# Side-chain edits in a minibinder against an alpha/beta hydrolase

The target is an alpha/beta hydrolase fold-3 domain-containing protein from leotiomyceta, possibly a single domain of it. Its site comprises a helical face and neighboring loops.

Target sequence: MTISREELLELGKPDQEFEELLAKREPYIILDDAFNVPQLREQEKAYMKTVAKTVKPSPEVIEVDRRIPVRDGTSIPVRFHSPRNPPASGSPILVMLHSGGYCIGGLDNRLEDCRMFVEKWGFVVVNVDYRLAPEHPFPTPVHDAYDAVKWAADNASELHANPSAGFIIGGNSTGATLGAIISLIARDEGLSPPLTGVLLSVPTVVDPEVVPESYKEQYLSHDQNSDAPYYLTRLNEVFKAAYKPDRTSHLASPLLHRAGHKDLPPAYIQICGLDPARDDGFIYDRVLREAGVKTRVDVYPGLPHAFWAFLPQLSSSKKYGADLIDGISWLLEQSQNKSSNL

Starting minibinder, 93 residues: MSEEVKEALKTLLEFVEESEKEGAAGIFLSDESKEAIKKIVNGEADEETAKKLIKDILGDLFLSQFQGRLLEYLDENPELKKAVKTIVEYAKQ

The predicted pose of the binder on its target:
């Protein structure tokens, strides 16, 4: 896909419905900039527990928490969302990776979506509570997330799962970035059974300070959207300081993988136009397509990073919901191609 | 602490409890924050303790902006918006 500089910048102009919403609204509540990451994490966990109690339970979904081993000899929590009545041929697997800047988030991530994935397609969803910064800085979250993917691959029969029916990883924001990173690790290490798809919802793929010269002409959104509404720049700076990533490593900046991006699984990419990360999504799509990887892209012009999570009333948030269903279906169709699938 | 702030906290709690009864994913407070409101409203916390509890309550509201529908609820409910504003202003003192 060829998209001009002018077309990219046009995507950053605010959506009309969104502008009308903002015009009615007073500035939203901002707390003290002196964030304490461990305290914020515990508060967010407690808050999300309360939210989870209000989500309608699904009689078709079985939910079980357990711990799985990781490479340094400890264990991490995982939540399985499984169909009460699994497909006869075994469930496809979705490994869900939460957002939160490697510093916050947990097992209550996207509970409604996890239940929907089980209900609509019979997935076993593996929601991973990878260890977090600052207690566990780069690259511990990446290693834990991959170890969970490897565990799912190795234990598919215990899960009543069939990875050849679908073995998808991803999430939104940080979870999408992890999905991109882990797809590279899985390729390089020869993960078996292999991944069949990646969900990349508003990913970042390169640190702004290390963008290769060949992509700088397309890397506009960090500057254009630096003041985007609902993007918490100060909080994200605190998270990065706690995480301490090696920004030149492909374990932090998957765009920078020295061996390139051939032989990666098909990717479903969601891009928001009023997002500092907009062009990360477009650049990664281009890189994947040039490497022969199949992609599907949905673009939300003039809307901020992951807007569907806090602005569900927008018509574009309803479109996102339908697009997510179509995008997951598309990923599963790629795994079902009889003449080319393993 | 002024009666205006106590009334604002009471209003906030009422909207939260109503939201929970309706099954709406609109506005939530943790059980700890709900208890904190009750302690403050019932006069069971001194000023120093009340300020600490209010900071925790505002943390839940901050999270609700990104994990729930707080902003939609404020748009639709001027009484709630005024209450939240009162609480925020008190916390800045």
């Amino acid at each position: 896909m060829t998209i001009s500089r002018e077309e990219l910048l046009e995507l950053g102009k605010p959506d009309q419905e969104f502008e009308e919403l903002l015009a009615k609204r007073e500035p939203y509540i901002i707390l003290d900039d002196a964030f304490n990451v461990p305290q914020l994490r515990e508060q967010e966990k407690a808050y999300m527990k309360t939210v989870a109690k209000t989500v309608k339970p699904s009689p078709e979904v079985i939910e079980v928490d357990r711990r799985i081993p990781v490479r340094d000899g400890t264990s991490i929590p995982v939540r399985f969302h499984s169909p009460r009545n699994p497909p006869a041929s075994g469930s496809p697997i979705l490994v869900m990776l939460h957002s939160g800047g490697y510093c916050i988030g947990g097992l209550d991530n996207r509970l409604e979506d996890c239940r929907m994935f089980v209900e609509k397609w019979g997935f076993v969803v593996v929601n991973v509570d990878y260890r977090l910064a600052p207690e566990h800085p780069f690259p511990t979250p990446v290693h834990d997330a991959y170890d969970a993917v490897k565990w799912a691959a190795d234990n598919a029969s215990e899960l009543h799962a069939n990875p050849s029916a679908g073995f998808i990883i991803g999430g939104n924001s940080t979870g999408a970035t992890l999905g991109a990173i882990i797809s590279l690790i899985a390729r390089d290490e020869g993960l078996s059974p292999p991944l069949t798809g990646v969900l990349l919802s508003v990913p970042t793929v390169v640190d702004p300070e290390v963008v290769p010269e060949s992509y700088k002409e397309q890397y506009l959104s960090h500057d254009q959207n630096s003041d985007a509404p609902y993007y918490l720049t100060r909080l994200n700076e605190v998270f990065k300081a706690a995480y301490k990533p090696d920004r030149t490593s492909h374990l932090a900046s998957p765009l920078l993988h020295r061996a390139g991006h051939k032989d990666l699984p098909p990717a479903y990419i969601q891009i928001c136009g009023l997002d500092p990360a907009r062009d990360d999504g477009f650049i990664y799509d281009r890189v994947l397509r040039e490497a022969g990887v199949k992609t599907r892209v949905d673009v939300y012009p003039g809307l901020p990073h992951a807007f569907w999570a806090f602005l569900p009333q927008l018509s574009s948030s309803k479109k996102y919901g339908a697009d997510l269903i179509d995008g997951i279906s598309w990923l599963l169709e790629q795994s079902q191609n009889k003449s080319s699938n393993l | 602490m002024s009666e205006e702030v106590k009334e604002a906290l009471k209003t906030l709690l009422e909207f939260v409890e109503e939201s929970e009864k309706e099954g709406a994913a609109g506005i939530f407070l943790s059980d700890e924050s709900k208890e904190a409101i009750k302690k403050i409203v019932n006069g069971e916390a001194d000023e120093e303790t009340a300020k600490k509890l209010i900071k925790d309550i505002l943390g839940d509201l901050f999270l609700s902006q990104f994990q729930g529908r707080l902003l939609e609820y404020l748009d639709e409910n001027p009484e709630l918006k005024k209450a939240v504003k009162t609480i925020v202003e008190y916390a800045k003192q």

All structures and binding effects are computed predictions, not measurements. Each round edits the parent, the best binder so far.

## Helix 3 and its surroundings

Round 1 changes glycine 59 to lysine, and predicted binding parallels the parent's. In binder helix 3, glycine only grazes target Leu31 and Gln43, whereas lysine rests against Leu31. Binder Asp56 loses its backbone hydrogen bond to target Gln43 and binder Glu72 leaves target Gln313, perhaps offsetting that gain. The edit is not kept.

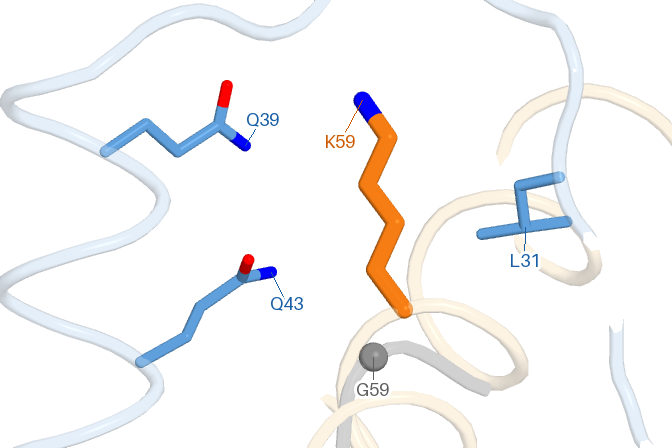
Glycine 59 to lysine, with the old residue gray, the new orange, and target Leu31, Gln39 and Gln43 blue. Throughout, dashed lines are the polar contacts of just the one model drawn; a bond that most other predictions lack is treated as absent in the text.

Round 2 changes phenylalanine 62 to leucine and leucine 71 to glutamate, and the binder is predicted to be looser. The parent's Phe62 sits among target Leu31, Phe35, Leu232 and Leu235, while its Leu71, in helix 4, meets target Arg25 and Tyr230. The variant cannot be placed reliably, possibly because both edits remove nonpolar surface.

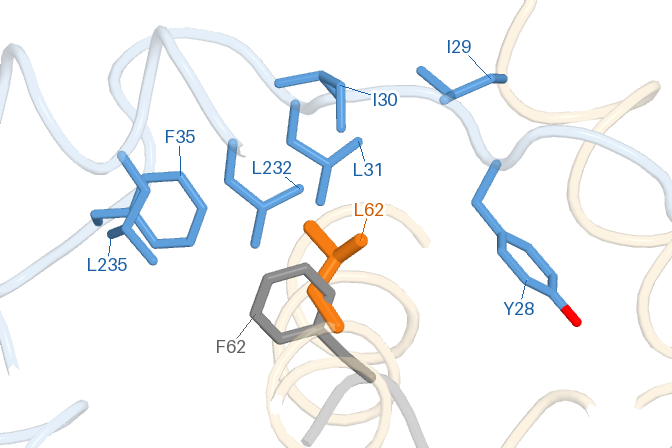
Phenylalanine 62 to leucine, with target Leu31, Phe35, Leu232 and Leu235.

Round 3 changes glutamate 20 to aspartate, with essentially no shift in computed affinity. Neither side chain, in helix 1, holds a lasting contact with the target. Binder Ala25 gains target Val51 while binder Val84 loses target Ile29, and the parent stands.

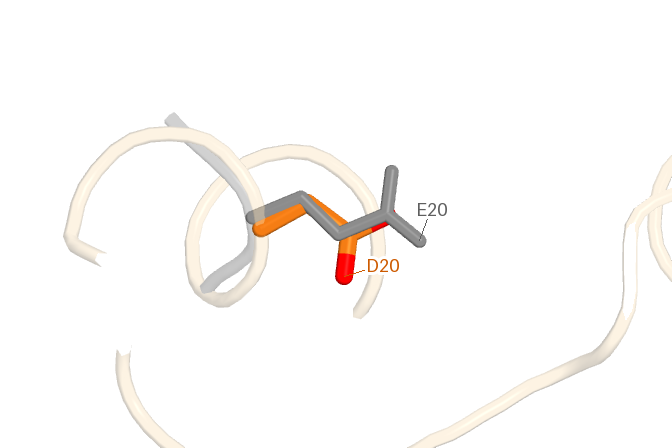
Glutamate 20 to aspartate, the old binder overlaid on the new pose, with no target residue nearby.

Round 4 changes phenylalanine 62 to tyrosine and glutamine 67 to isoleucine, and modelled binding underperforms the parent's. Tyrosine would bring a hydroxyl into a hydrophobic cluster, and isoleucine removes an amide lying against target Tyr47 and Met48. Either could be costly, but the variant's pose is uncertain.

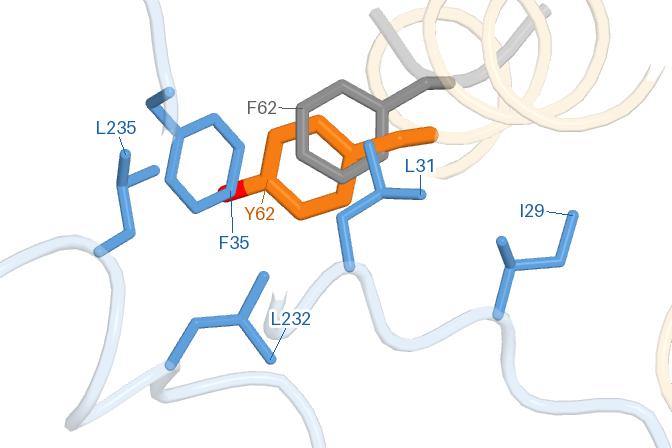
Phenylalanine 62 to tyrosine, with target Leu31, Phe35, Leu232 and Leu235.

Round 5 changes aspartate 60 to glutamate and leucine 63 to serine, and the binder is expected to be far looser. The parent's Asp60 hydrogen-bonds to target Gln43, and its Leu63 covers target Gln43, Glu44 and Tyr47. No dependable pose emerges. Serine may leave that helical face uncovered, and the longer acid may misplace the bond.

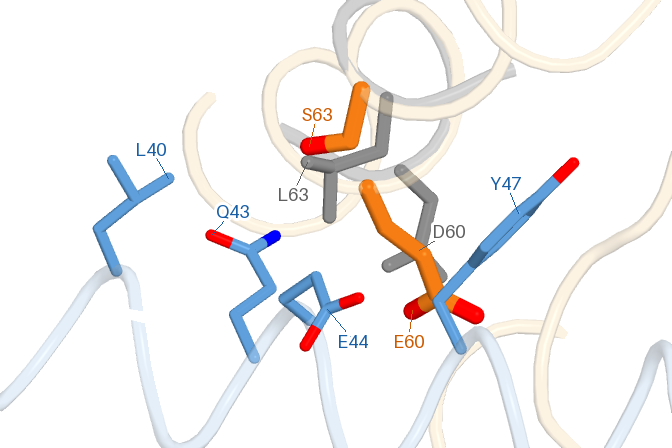
Leucine 63 to serine and aspartate 60 to glutamate, overlaid on the parent's pose, with target Gln43, Glu44 and Tyr47.

## The flanking helices and the target's helical face

Round 6 changes aspartate 31 to glutamate, and predicted affinity stays level. This helix 2 position has no persistent target contact in either form. Binder Glu72 loses target Gln313 without evident cost, and the edit is set aside.

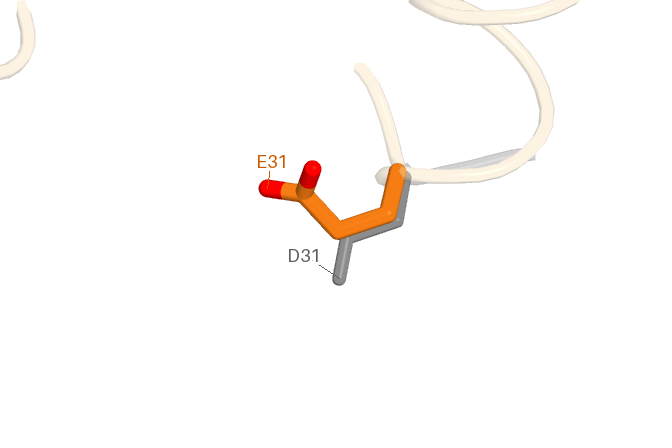
Aspartate 31 to glutamate, the old binder overlaid on the new pose, with no target residue nearby.

Round 7 changes glutamate 72 to arginine and lysine 85 to arginine, and computed binding falls short of the parent's. Beforehand, binder Glu72 touches target Gln313, and binder Lys85, in helix 5, forms a salt bridge with target Glu26. Charge reversal near target Arg25 may be unfavorable, although no reliable pose is available to support this.

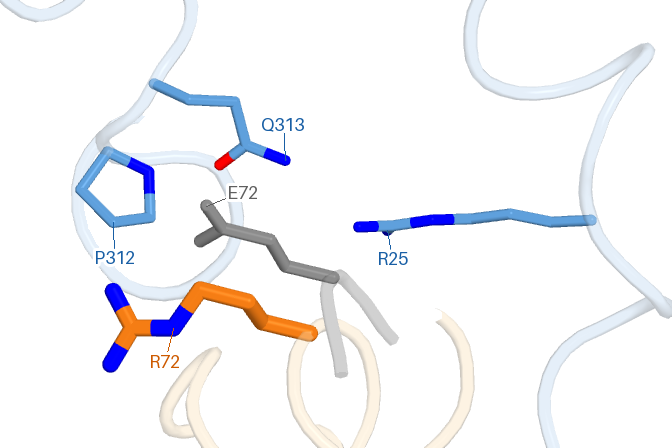
Glutamate 72 to arginine, with target Arg25, Pro312 and Gln313.

Round 8 changes leucine 63 to histidine and glutamate 72 to isoleucine, giving a far looser binder in prediction. The variant's placement is unresolved. Since the contact between binder Glu72 and target Gln313 has appeared dispensable, the likelier cause is a polar ring replacing leucine against the target helix.

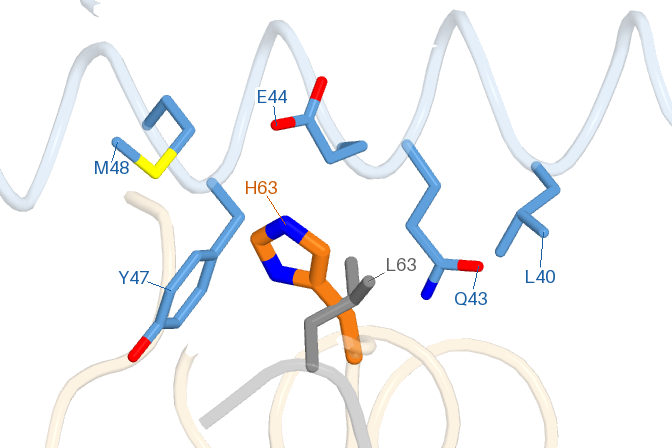
Leucine 63 to histidine, overlaid on the parent's pose, with target Leu40, Gln43, Glu44 and Tyr47.

Round 9 changes leucine 63 to isoleucine and valine 84 to isoleucine, and predicted affinity improves. Ile63 retains target Gln43, Glu44 and Tyr47 and adds Leu40, while Ile84 extends from target Ile29 to Ile30 as well. Binder Phe62 also gains target Leu40 and binder Ala25 gains target Val51, though the Gln313 contact lapses. Fuller hydrophobic packing plausibly explains the result, with neither edit isolated. This variant becomes the parent.

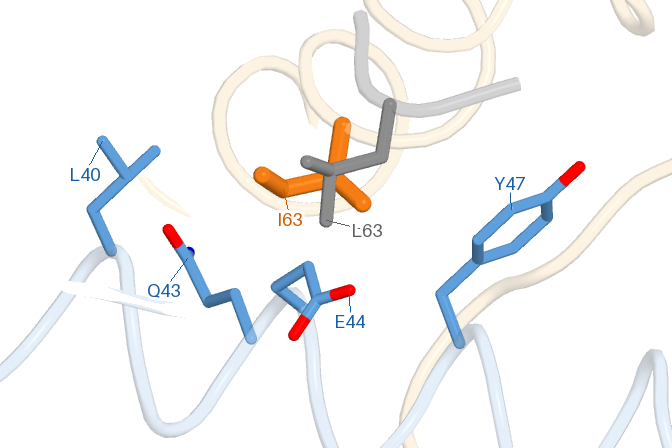
Leucine 63 to isoleucine, with target Leu40, Gln43, Glu44 and Tyr47.

## The target loop around Ile29 and the adjoining leucines

Round 10 changes glutamine 65 to tyrosine, and predicted binding underperforms the new parent's. Binder Gln65 lies against target Tyr28 and Ile30 and hydrogen-bonds to the backbone of Ile29 and Ile30. Tyrosine preserves the packing but loses the bonds, a loss that a new contact between binder Leu74 and target Tyr28 apparently cannot repay.

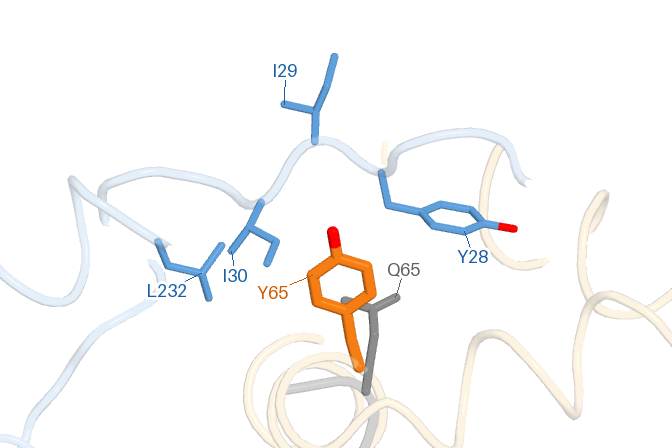
Glutamine 65 to tyrosine, with target Tyr28, Ile29 and Ile30.

Round 11 changes phenylalanine 62 to valine and glutamine 65 to leucine, and the modelled binder is far looser. Valine keeps target Phe35 and picks up Leu31 but no longer reaches Leu40 or Leu232. Binder Leu65 gives up the backbone bonds and only brushes target Leu232. The losses probably compound, although binder Phe66 gains target Ile104.

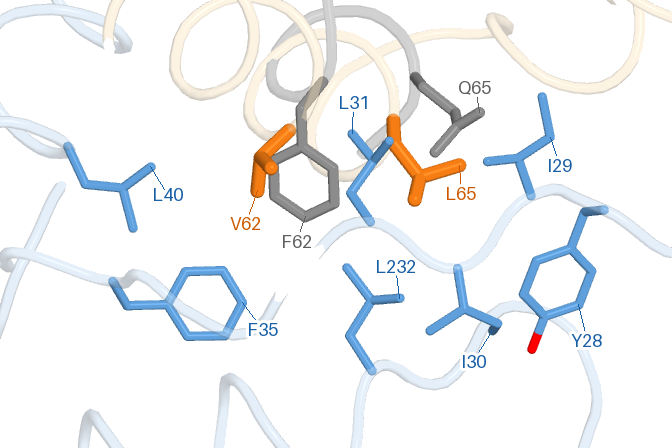
Phenylalanine 62 to valine and glutamine 65 to leucine, with target Ile29, Phe35, Leu40 and Leu232.

Round 12 changes alanine 24 to lysine and phenylalanine 66 to arginine, and computed affinity declines. Loop position 24, previously without stable contact, now skims target Thr50 and Thr54. Phe66 rests on target Leu232 and Leu235, whereas arginine only grazes Ile104, Leu235 and Phe310, suggesting that charge suits this nonpolar patch poorly. Binder Phe62 also loses target Leu40, though binder Gln67 gains target Met48 and a hydrogen bond to Glu44.

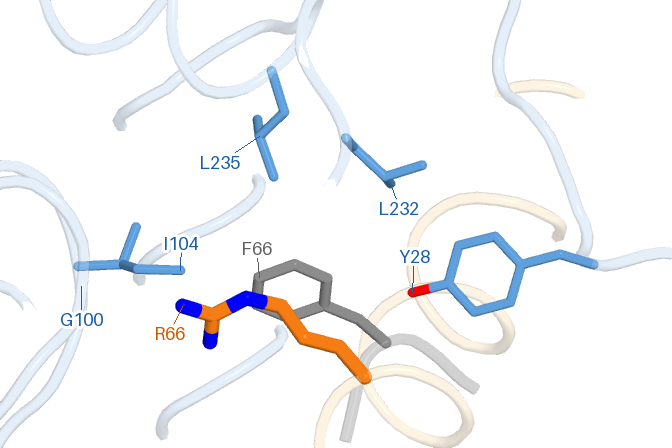
Phenylalanine 66 to arginine, with target Ile104, Leu232 and Leu235.

Round 13 changes glutamine 65 to phenylalanine, and predicted binding trails the parent's. The ring keeps target Tyr28 and Ile30 and adds Tyr230, but cannot hydrogen-bond to the loop backbone. As with tyrosine, packing seems a poor substitute for the amide.

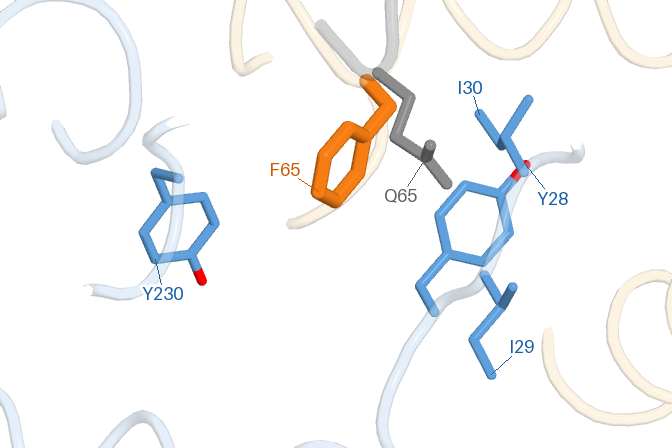
Glutamine 65 to phenylalanine, with target Tyr28, Ile29, Ile30 and Tyr230.

Round 14 changes leucine 58 to glutamate and glutamate 72 to lysine, and the binder is expected to be looser. Position 58 trades a glancing contact with target Ile30 for packing against Leu31. Position 72 stays marginally near target Arg25 and leaves Gln313, while binder Lys81 gains target Glu26. An acid beside nonpolar residues, or lysine near arginine, could be responsible.

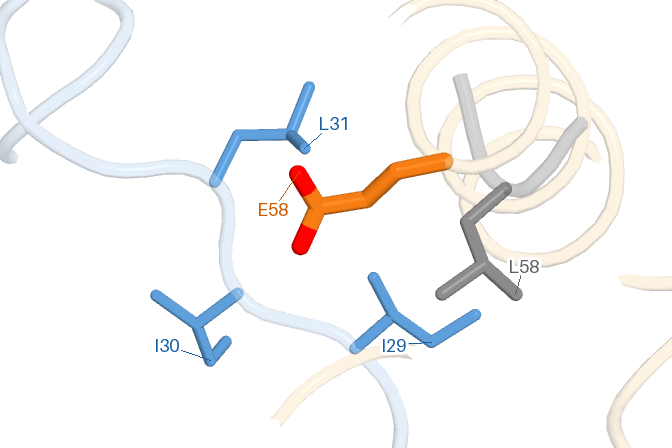
Leucine 58 to glutamate, with target Ile29, Ile30 and Leu31.

## The C-terminal turn of helix 3

Round 15 changes alanine 25 to proline and phenylalanine 66 to leucine, with no real departure in predicted affinity. The loop contact moves from target Val51 to Thr50. Leucine exchanges the ring's packing for light contacts with target Tyr28, Ile104, Leu235 and Phe310, suggesting that position 66 need not be aromatic. The parent is retained.

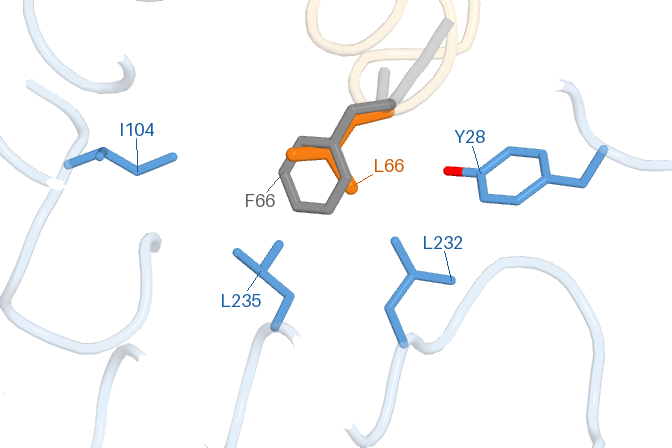
Phenylalanine 66 to leucine, with target Tyr28, Ile104, Leu232 and Leu235.

Round 16 changes phenylalanine 66 to methionine and glutamine 67 to histidine, and modelled binding outperforms the parent's. Methionine keeps target Leu232 but not Leu235, and binder Ala25 loses target Val51. Histidine stays against target Tyr47 and adds a hydrogen bond to Glu44. That bond may help, but the edits are not separated, and both carry forward.

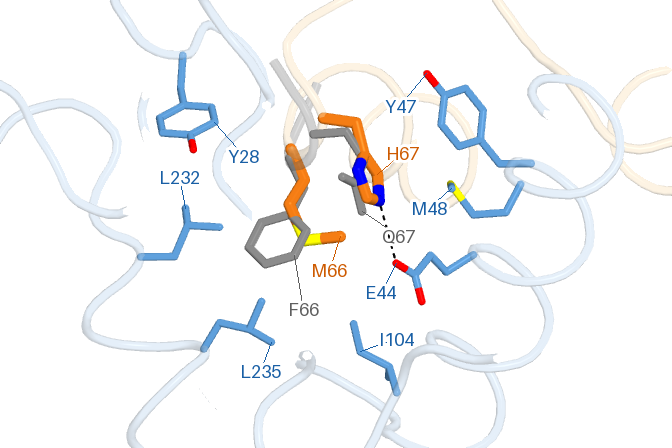
Glutamine 67 to histidine and phenylalanine 66 to methionine, with target Glu44, Tyr47 and Leu232.

Round 17 changes serine 64 to methionine, and the binder is predicted to be tighter. Serine scarcely reaches target Tyr47, whereas the longer, flexible methionine lies against it. Covering this aromatic surface apparently outweighs the lost contact between binder Ile84 and target Ile29, and the edit is kept.

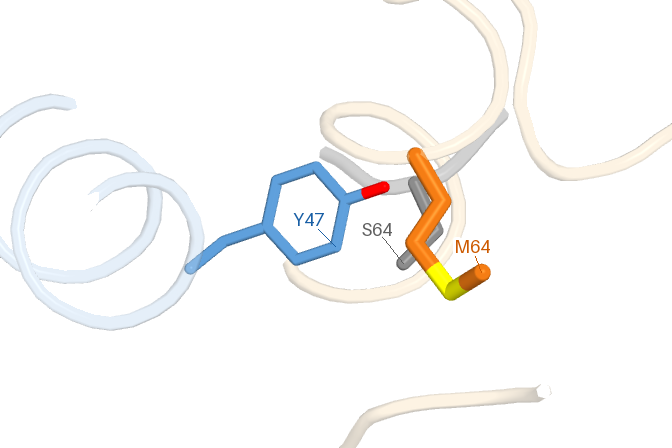
Serine 64 to methionine, with target Tyr47.

## The whole interface

The best design carries Ile63, Met64, Met66, His67 and Ile84. Its predicted binding is far better than the starting design's, and its interface is modelled with confidence.

Final sequence: MSEEVKEALKTLLEFVEESEKEGAAGIFLSDESKEAIKKIVNGEADEETAKKLIKDILGDLFIMQMHGRLLEYLDENPELKKAIKTIVEYAKQ

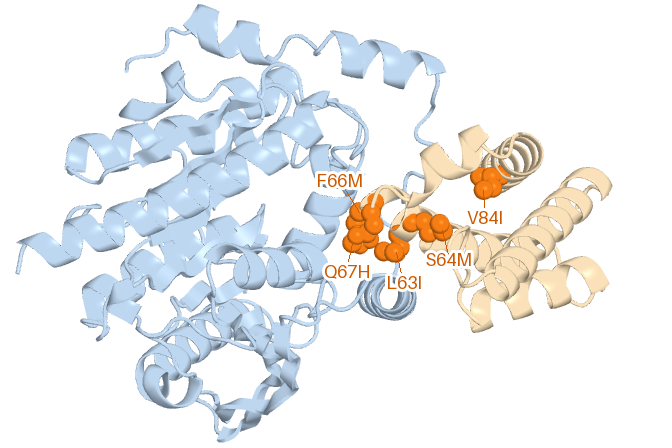
The final complex, with the target pale blue, the binder pale orange and the changed side chains as orange spheres.

The predictions favor an interface carried by binder helix 3. Against the target helix, they favor isoleucine at 63, methionine at 64 and histidine at 67, all touching target Tyr47, with the histidine also bonding to Glu44. They favor phenylalanine at 62 among the target's leucines and a nonpolar residue at 66, which finally rests on target Ile104. Glutamine at 65 supplies an amide for the target's Ile29 backbone. Among these positions, only 64 and 65 are tested by single edits.

Around this core, binder Asp56 and Asp60 hydrogen-bond to target Gln43, and binder Phe28 adds cover on target Tyr47. Binder Leu71 and Asp75 meet target Arg25, the latter through a salt bridge.

The predictions disfavor trading the hydrogen bonds of binder Gln65 for bulk. On the weaker evidence of paired edits, they also disfavor smaller or hydroxylated residues at 62, polar residues at 63, charges at 58, 66 or 71, and basic residues at 72.